Scientist: The target is an NYN domain-containing protein from the Microgenomates group: MSSSQSPTTYLFVDGSNLYGSQYELFGPDKFLVFSRYVQELELALKTTFVKIYFYASYSPTPSRPTDKQKRYLRNEQYFYRSVIDTPRTIFFKGYRSLTSGKEKEVDVALAADIVDFAHRRKFSHMVLHSGDADFMAALEKVRKLKLPVSVVCMENNVMYRSIIHYPTTIITLDEHKLKINSRGIKNRPIIHSTESTTFIFFI

The starting binder is a nanobody, numbered sequentially along its chain: QVQLVESGGGLVQAGGSLRLSCAASGSISSNAVMGWYRQAPGKQRELVAAIYSDGDPNYADSVKGRFTLSRDNAKNTVYLQMNSLKPEDTAVYYCNVVDEDQYWGQGTQVTVSS

Predicted complex (target, then binder):
Amino acid sequence: MSSSQSPTTYLFVDGSNLYGSQYELFGPDKFLVFSRYVQELELALKTTFVKIYFYASYSPTPSRPTDKQKRYLRNEQYFYRSVIDTPRTIFFKGYRSLTSGKEKEVDVALAADIVDFAHRRKFSHMVLHSGDADFMAALEKVRKLKLPVSVVCMENNVMYRSIIHYPTTIITLDEHKLKINSRGIKNRPIIHSTESTTFIFFI
Amino acid sequence: QVQLVESGGGLVQAGGSLRLSCAASGSISSNAVMGWYRQAPGKQRELVAAIYSDGDPNYADSVKGRFTLSRDNAKNTVYLQMNSLKPEDTAVYYCNVVDEDQYWGQGTQVTVSS
Repeated sequence: MSSSQSPTTYLFVDGSNLYGSQYELFGPDKFLVFSRYVQELELALKTTFVKIYFYASYSPTPSRPTDKQKRYLRNEQYFYRSVIDTPRTIFFKGYRSLTSGKEKEVDVALAADIVDFAHRRKFSHMVLHSGDADFMAALEKVRKLKLPVSVVCMENNVMYRSIIHYPTTIITLDEHKLKINSRGIKNRPIIHSTESTTFIFFI
Repeated sequence: QVQLVESGGGLVQAGGSLRLSCAASGSISSNAVMGWYRQAPGKQRELVAAIYSDGDPNYADSVKGRFTLSRDNAKNTVYLQMNSLKPEDTAVYYCNVVDEDQYWGQGTQVTVSS
């Protein structure tokens, strides 16, 4: 069954999902400080992440960007910089798959790594940050290996199908805290667990 | 290789205090996360407090205001000051360091009697 005597917890982050969610909530002049997101999540889940795998592509820079595009690109640069500067984090930027040739191949790399690392027993517990139900198939393969799976979502992008299958934590941002981190060098998101996210794993 | 040596556990009455120490031998990076977990009988091991490279400690809600985590970088040692102890704080407390790898102490028993 899962042994929690000496946990080895990995965090996998769907970077486009997290970036898009946080940008919608408090962009363009604010961004989530990734190291603070990690720290708050560790407390909420009661575990320290040994490795953090972050998957995203940088947006292309147009030759003549509008002011709106400039703000979007600047916010992205600041947020991704905070990811790169976070200890224990491996940033898989722009990973390409030969199957489609599209920037969305980062999602395939994330799913493939989840399943590969689970079979190799790299972790005793995995956490996925994503609201995208396309990852459900990968999560089920991990659960079949008897490895605990937890899901984390931002409140504006919830993976509703995960709630009945996996412990799911929904990050809720307090409106009063947005101004505390207006320049984005520190942010402490509010993390909430719902009762529906609690599952009993069969041994 | 990092080895962790814990001390300071014991038996105390509710309302009392204990101070746990954990000394790391060997080389750890300036970015290492150091902290304490605890495991009560029949429960999963859980994070209690962690201190990060900038010296900013974070605490589980169940211990906020009662426990204080501090770090002596010169000695590679962390201290957990546990005040206002409750019977539900009874557990084996484990020192934890996360660097490129994860390291654990052997644990020290804390028992809080009513």

Where do they meet?

Colleague: The nanobody covers a target helix carrying Arg36, Gln39, Glu42 and Leu43, the stretch from Lys46 to Val50, and loops around Pro7 and Arg88. Both its framework and its CDR loops take part. Every structure and effect on binding here is computed, not measured.

Scientist: Take Tyr52Thr with Val98Phe. The binder's Tyr52, in CDR2, rests against target Gln39 and hydrogen-bonds to Glu42. Its Val98, in CDR3, lies against target Thr48 and Arg88.

Colleague: The pair is predicted to be very harmful, leaving no reliable pose. Threonine may be too short to reach Glu42, or phenylalanine too bulky for its slot.

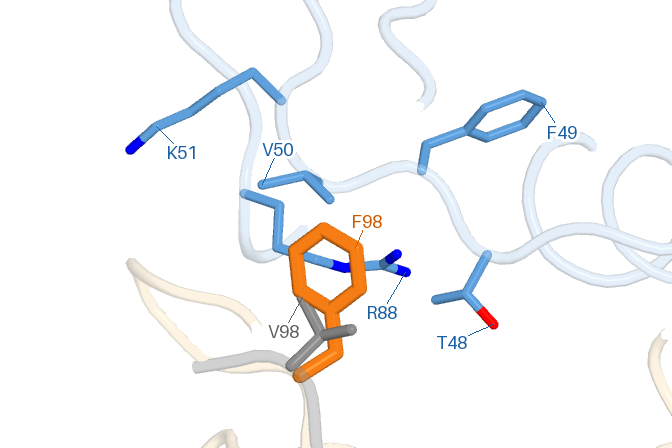
Val98Phe overlaid on the baseline pose near target Thr48, Val50 and Arg88, with the old side chain gray, the new one orange and target residues blue. In every panel, a dashed line is a polar contact in that particular model; some don't hold up in repeat predictions, and the text doesn't count them.

Scientist: What about Asn31Arg with Asp99Asn? Asn31 in CDR1 touches target Pro87, while Asp99 in CDR3 has no steady contact.

Colleague: This mutant is predicted to bind more weakly. Arg31 still meets Pro87, and Asn99 only grazes target Arg88. Both mutations make the binder more positive, which may be unwelcome near that arginine.

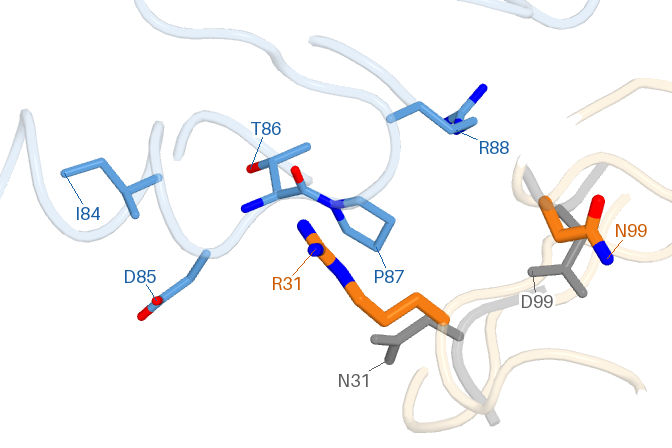
Asn31Arg and Asp99Asn beside target Pro87 and Arg88.

Scientist: And Val98Thr with Glu100Thr? Val98 sits against target Thr48 and Arg88, and its CDR3 neighbor Glu100 brushes target Lys51.

Colleague: That is far less likely to bind, by the model, which cannot place it confidently. Threonine keeps valine's shape but adds polarity, and Glu100's charge disappears from beside a lysine. Either could matter.

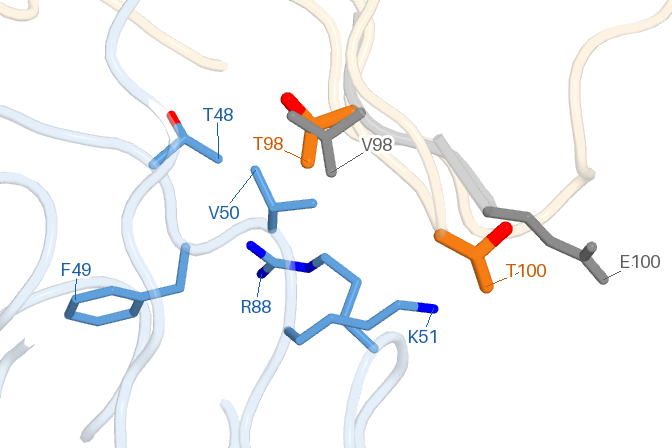
Val98Thr and Glu100Thr overlaid on the baseline pose near target Thr48, Lys51 and Arg88.

Scientist: Suppose we take Asp99Trp alone, where the aspartate has no regular partner.

Colleague: It is predicted to be harmful. Tryptophan makes only glancing contact with target Arg88, so contacts explain little. Both mutants lacking Asp99 fare worse, suggesting its charge or its influence on loop shape is useful.

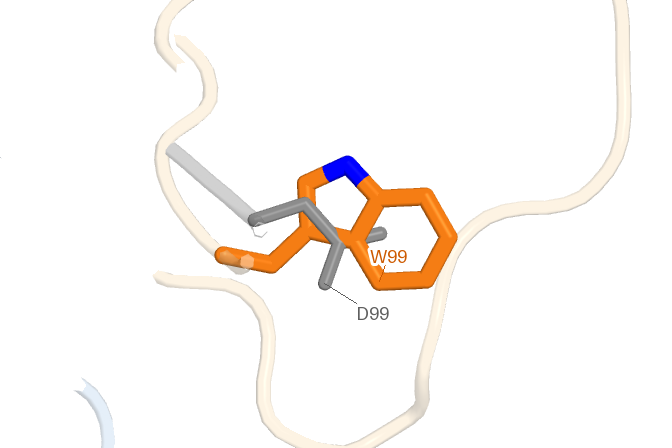
Asp99Trp, with no target residue close enough to draw.

Scientist: How about Tyr59Asn with Gln102Arg? Tyr59 in CDR2 skims target Leu43. Gln102 in CDR3 hydrogen-bonds to the target's Pro7 backbone and touches Val50.

Colleague: Predicted binding is much weaker, with no dependable pose. A longer, charged arginine might disrupt that backbone bond, though losing Tyr59's ring could also unsettle the nanobody.

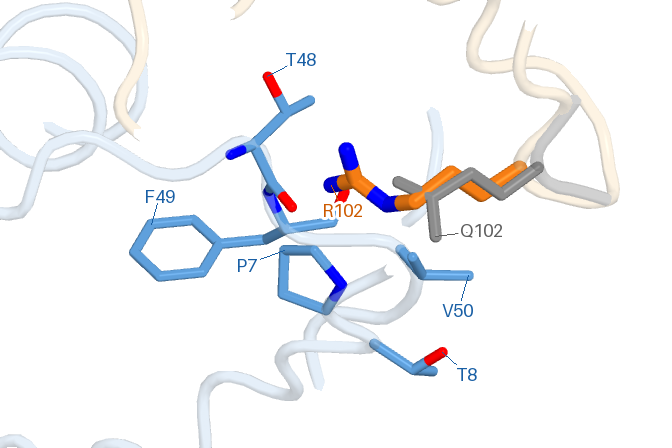
Gln102Arg overlaid on the baseline pose near target Pro7 and Val50.

Scientist: Consider Tyr52Leu with Val98Ser, replacing the binder's contacts with Gln39 and Glu42, and with Thr48 and Arg88.

Colleague: Together they are predicted to be very harmful, and the placement becomes uncertain. Leucine cannot hydrogen-bond to Glu42 through its side chain, and serine offers less nonpolar surface than valine. Their effects can't be separated here.

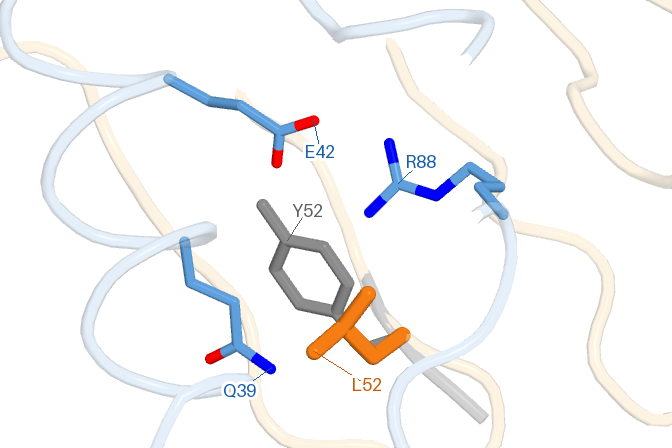
Tyr52Leu overlaid on the baseline pose near target Gln39, Glu42 and Arg88.

Scientist: What happens with Asn58Lys and Asn96Gly? Asn58 in CDR2 hydrogen-bonds to target Gln39 and leans on Leu43, while Asn96 in CDR3 lightly touches target Thr48.

Colleague: By the model, this mutant is much less likely to bind, and no convincing complex forms. Lysine may crowd the helix, or glycine may loosen the base of CDR3.

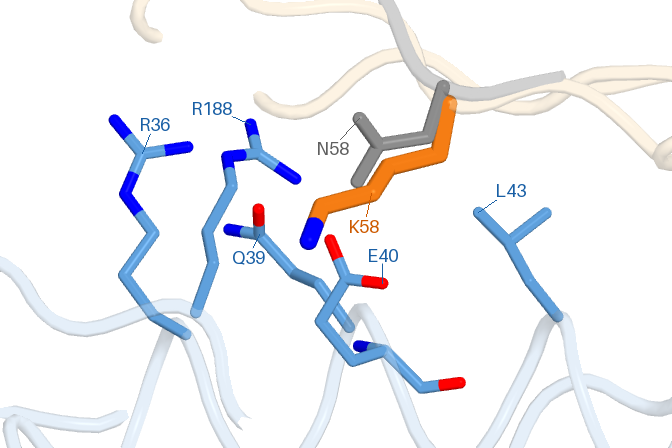
Asn58Lys overlaid on the baseline pose near target Arg36, Gln39, Glu40 and Leu43.

Scientist: Then Tyr52Lys by itself, swapping the ring at target Gln39 and Glu42 for a positive charge?

Colleague: It is predicted to bind far more weakly, without a trustworthy pose. Lysine could in principle pair with Glu42, so charge is apparently no substitute for a flat ring with a well-placed hydroxyl.

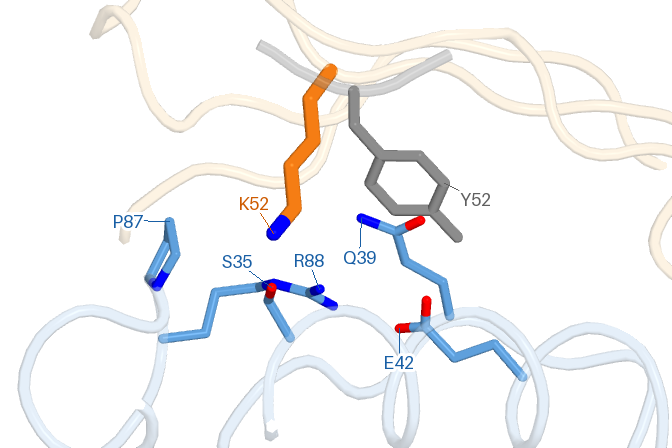
Tyr52Lys overlaid on the baseline pose near target Gln39 and Glu42.

Scientist: And Val33Ile with Tyr52Val? Val33 in CDR1 touches target Arg88, and Tyr52 holds Gln39 and Glu42.

Colleague: The combination is predicted to be severely harmful, with no settled pose. Losing the tyrosine's reach and hydroxyl is a plausible cause, but isoleucine's own effect is unknown.

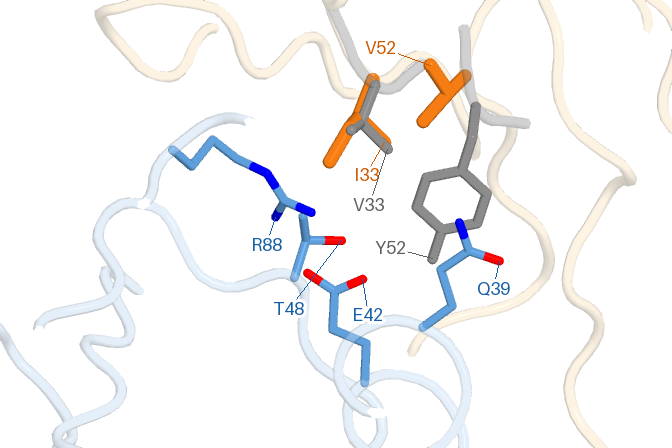
Val33Ile and Tyr52Val overlaid on the baseline pose near target Gln39, Glu42, Thr48 and Arg88.

Scientist: Take Ser29Thr with Asp54Ser. Ser29 in CDR1 has no steady contact, and Asp54 in CDR2 forms a salt bridge with target Arg36.

Colleague: This mutant is predicted to bind more tightly and becomes the baseline. Neither new residue holds the target, but the pose shifts. Binder Asp61 gains a salt bridge to target Lys46, and Val33 meets target Thr48. Binder Tyr37 trades Thr47 and its Thr48 side-chain bond for Pro7, while binder Arg45 loses its bond to the Gln5 backbone. The new seating may outweigh the lost salt bridge, though neither mutation can be credited alone.

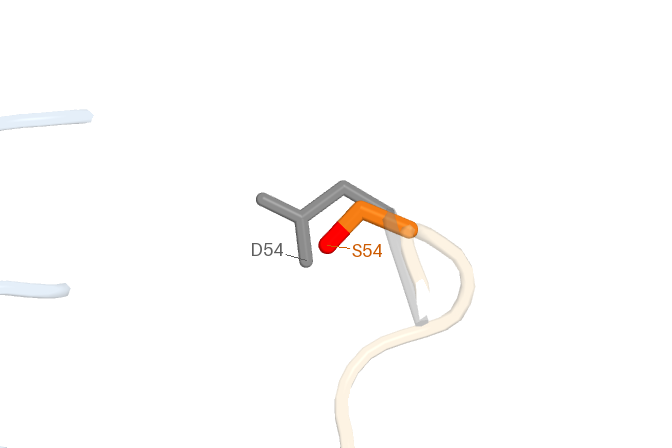
Asp54Ser with the starting binder overlaid on the mutant's pose, and no target residue close enough to draw.

Scientist: From there, what about Tyr52Ser with Asp56Ser? Tyr52 keeps its partners, and Asp56 in CDR2 now hydrogen-bonds to target Gln39.

Colleague: They make binding far less likely, by the model, and no firm pose emerges. Shortening both side chains probably strips away much of CDR2's hold on the helix.

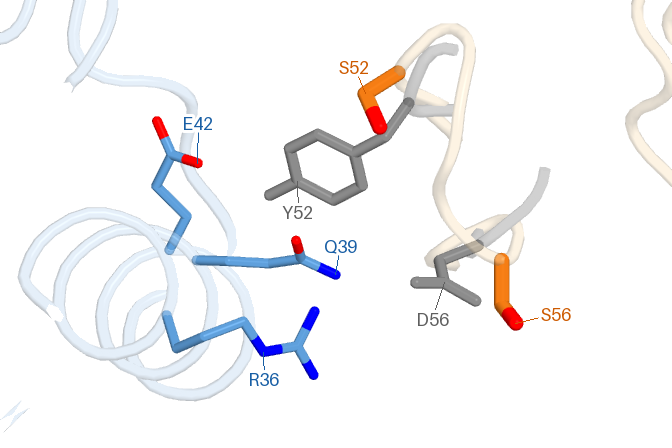
Tyr52Ser and Asp56Ser overlaid on the baseline pose near target Arg36, Gln39 and Glu42.

Scientist: And Val98Arg alone? The valine currently nestles among target Thr48, Val50 and Arg88.

Colleague: It is predicted to be very harmful, leaving the pose unresolved. A long, positive side chain presumably suits neither the confined, partly nonpolar space nor the neighboring Arg88.

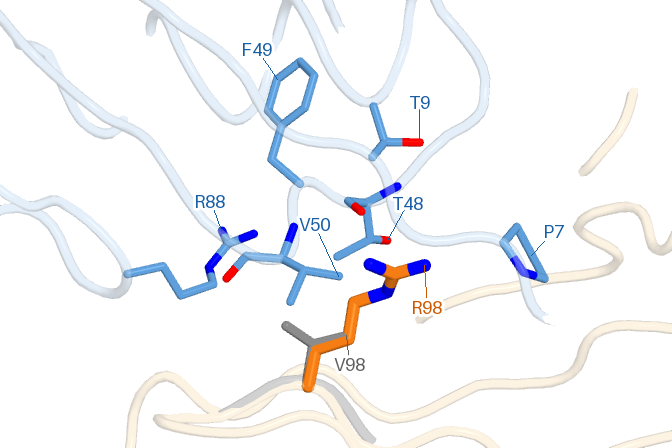
Val98Arg overlaid on the baseline pose near target Thr48, Val50 and Arg88.

Scientist: How does Asp56Tyr with Val98Ser fare? Asp56 bonds to target Gln39, and Val98 fills that same space.

Colleague: The mutant is predicted to bind much more weakly and has no credible pose. Serine may leave the space underfilled, consistent with valine suiting it in both size and character, but Tyr56 could contribute too.

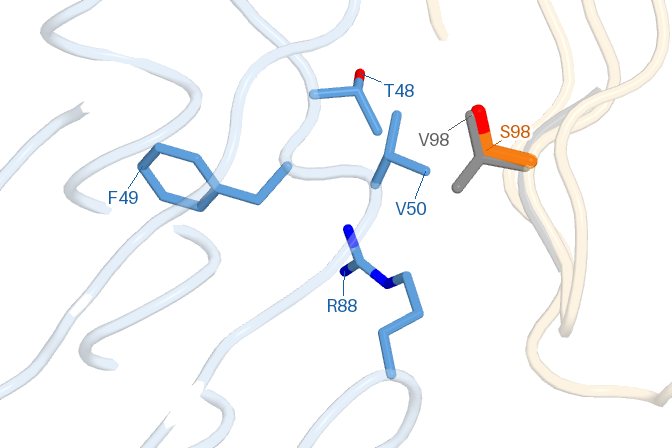
Val98Ser overlaid on the baseline pose near target Thr48, Val50 and Arg88.

Scientist: What of Asn31Asp with Tyr52Lys? Asn31 touches target Pro87, and Tyr52 still meets Gln39 and Glu42.

Colleague: That is much less likely to bind, by the model, with no clear placement. Tyr52Lys did similar damage alone in the starting design, so it probably suffices here, and Asp31 offers no evident rescue.

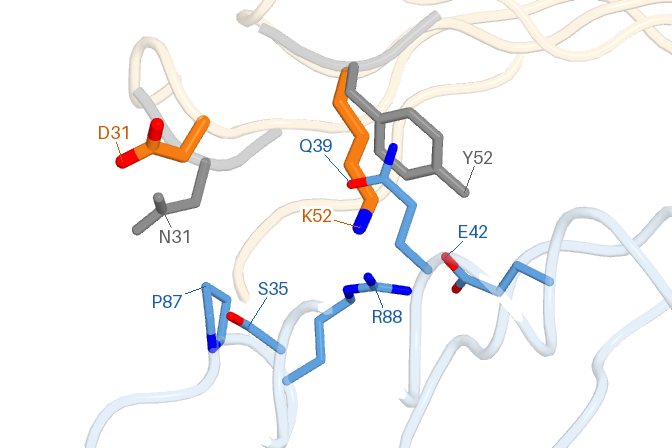
Tyr52Lys and Asn31Asp overlaid on the baseline pose near target Gln39, Glu42 and Pro87.

Scientist: Consider Ile28Leu with Met34Trp, both in CDR1 and neither in steady contact with the target.

Colleague: The pair is predicted to be helpful and joins the baseline. Neither new residue makes steady contact, yet the pose moves. Binder Tyr37 regains target Thr47 and its Thr48 bond, and binder Glu46 settles against target Lys46. Binder Val33 leaves Thr48, while Tyr37 and Arg45 leave Pro7. Repacking within the nanobody may be responsible, but that is an inference.

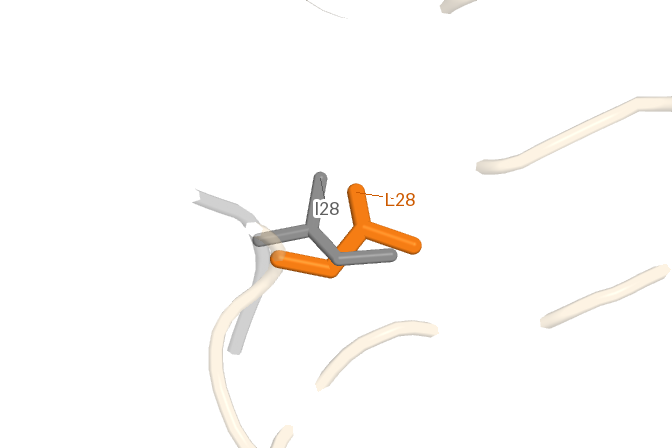
Ile28Leu, with no target residue close enough to draw.

Scientist: And Asn58Gly? In this baseline, Asn58 hydrogen-bonds to target Glu40 and presses on Leu43.

Colleague: Predicted binding is tighter, so this becomes the baseline. Gly58 only grazes Leu43. Binder Arg45 regains target Pro7, while binder Leu47 loses target Glu42 and Leu43. Removing the side chain may give the helix room that is worth more than the hydrogen bond.

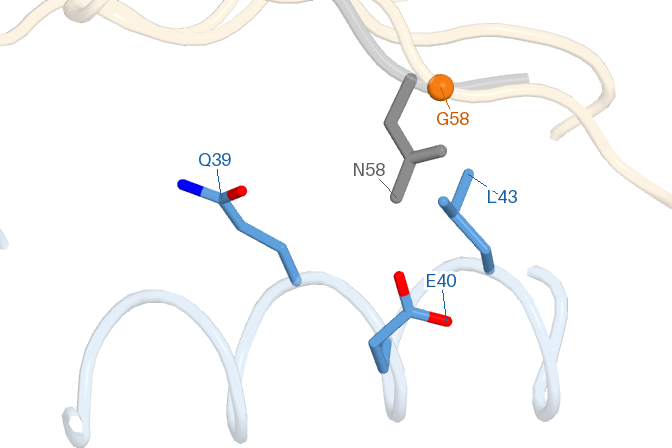
Asn58Gly beside target Gln39, Glu40 and Leu43.

Scientist: What about Asp56Ser alone? Asp56 now forms a salt bridge with target Arg36.

Colleague: It is predicted to be harmless, with about the same result, and the baseline keeps Asp56. Serine makes no steady contact, so this salt bridge seems dispensable. That points to Tyr52Ser in the earlier double mutant, although the baseline differed.

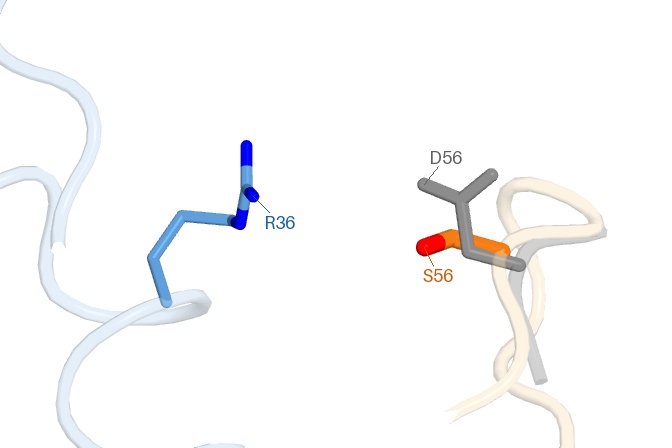
Asp56Ser beside target Arg36.

Scientist: And Gly58Leu, where the glycine just skims target Leu43?

Colleague: This mutant is predicted to bind far more weakly. Leucine does pack against Leu43, and binder Glu100 gains a hydrogen bond involving backbone with target Lys51. However, binder Glu46 loses its packing and salt bridge with target Lys46, and binder Asn96 loses its bond to Thr48. Bulk here probably pushes other contacts apart, which would also fit the earlier Lys58 mutant.

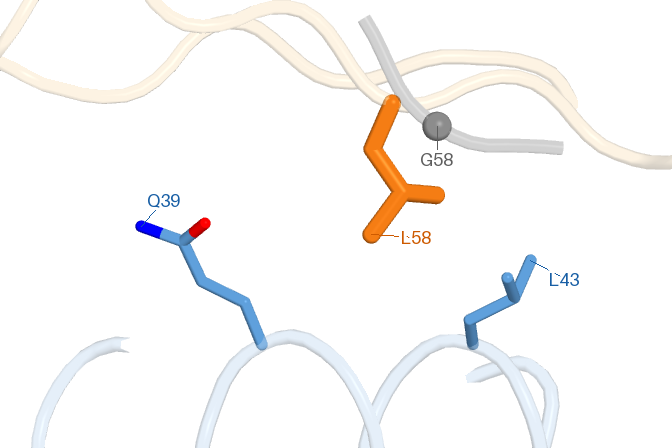
Gly58Leu beside target Gln39 and Leu43.

Scientist: Which design comes out best overall?

Colleague: The one carrying Ile28Leu, Ser29Thr, Met34Trp, Asp54Ser and Asn58Gly. It has a confidently modelled interface and is predicted to bind far more tightly than the start: QVQLVESGGGLVQAGGSLRLSCAASGSLTSNAVWGWYRQAPGKQRELVAAIYSSGDPGYADSVKGRFTLSRDNAKNTVYLQMNSLKPEDTAVYYCNVVDEDQYWGQGTQVTVSS

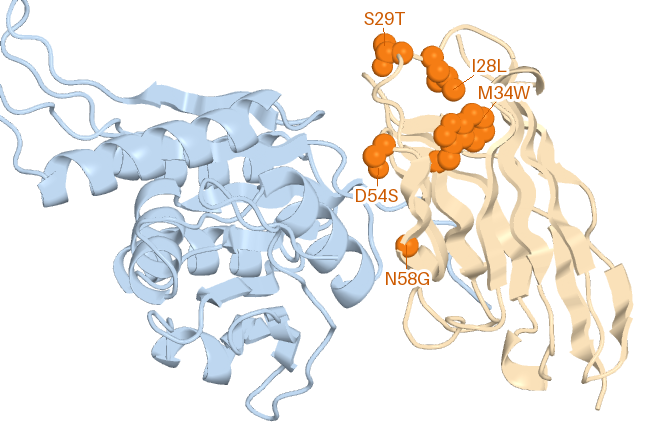
The final complex, with the target pale blue, the binder pale orange and side chains that differ from the start as orange spheres.

Scientist: So what does this target want from a binder?

Colleague: The predictions favor tyrosine at binder position 52, against target Gln39 and Glu42, and a compact, nonpolar valine at 98 beside Arg88. Every mutant replacing either fares much worse, though only Tyr52Lys and Val98Arg isolate the effect. They also favor glycine at 58, facing Leu43, and keeping Asp99. Gln102 appears useful against target Pro7 and Val50, but changes only as part of a pair.

The framework supplies much of the remaining modelled interface, though it is never varied. Binder Tyr37 hydrogen-bonds to target Thr48, binder Glu46 and Leu47 hold target Lys46 by charge and backbone pairing, and binder Arg45 and Trp104 meet Ser6 and Pro7.

The predictions argue against bulk at 58, losing the ring at 52, and added positive charge near target Arg88. Salt bridges to Arg36 look optional, and changes that make no direct contact can help, apparently by improving how the whole nanobody sits.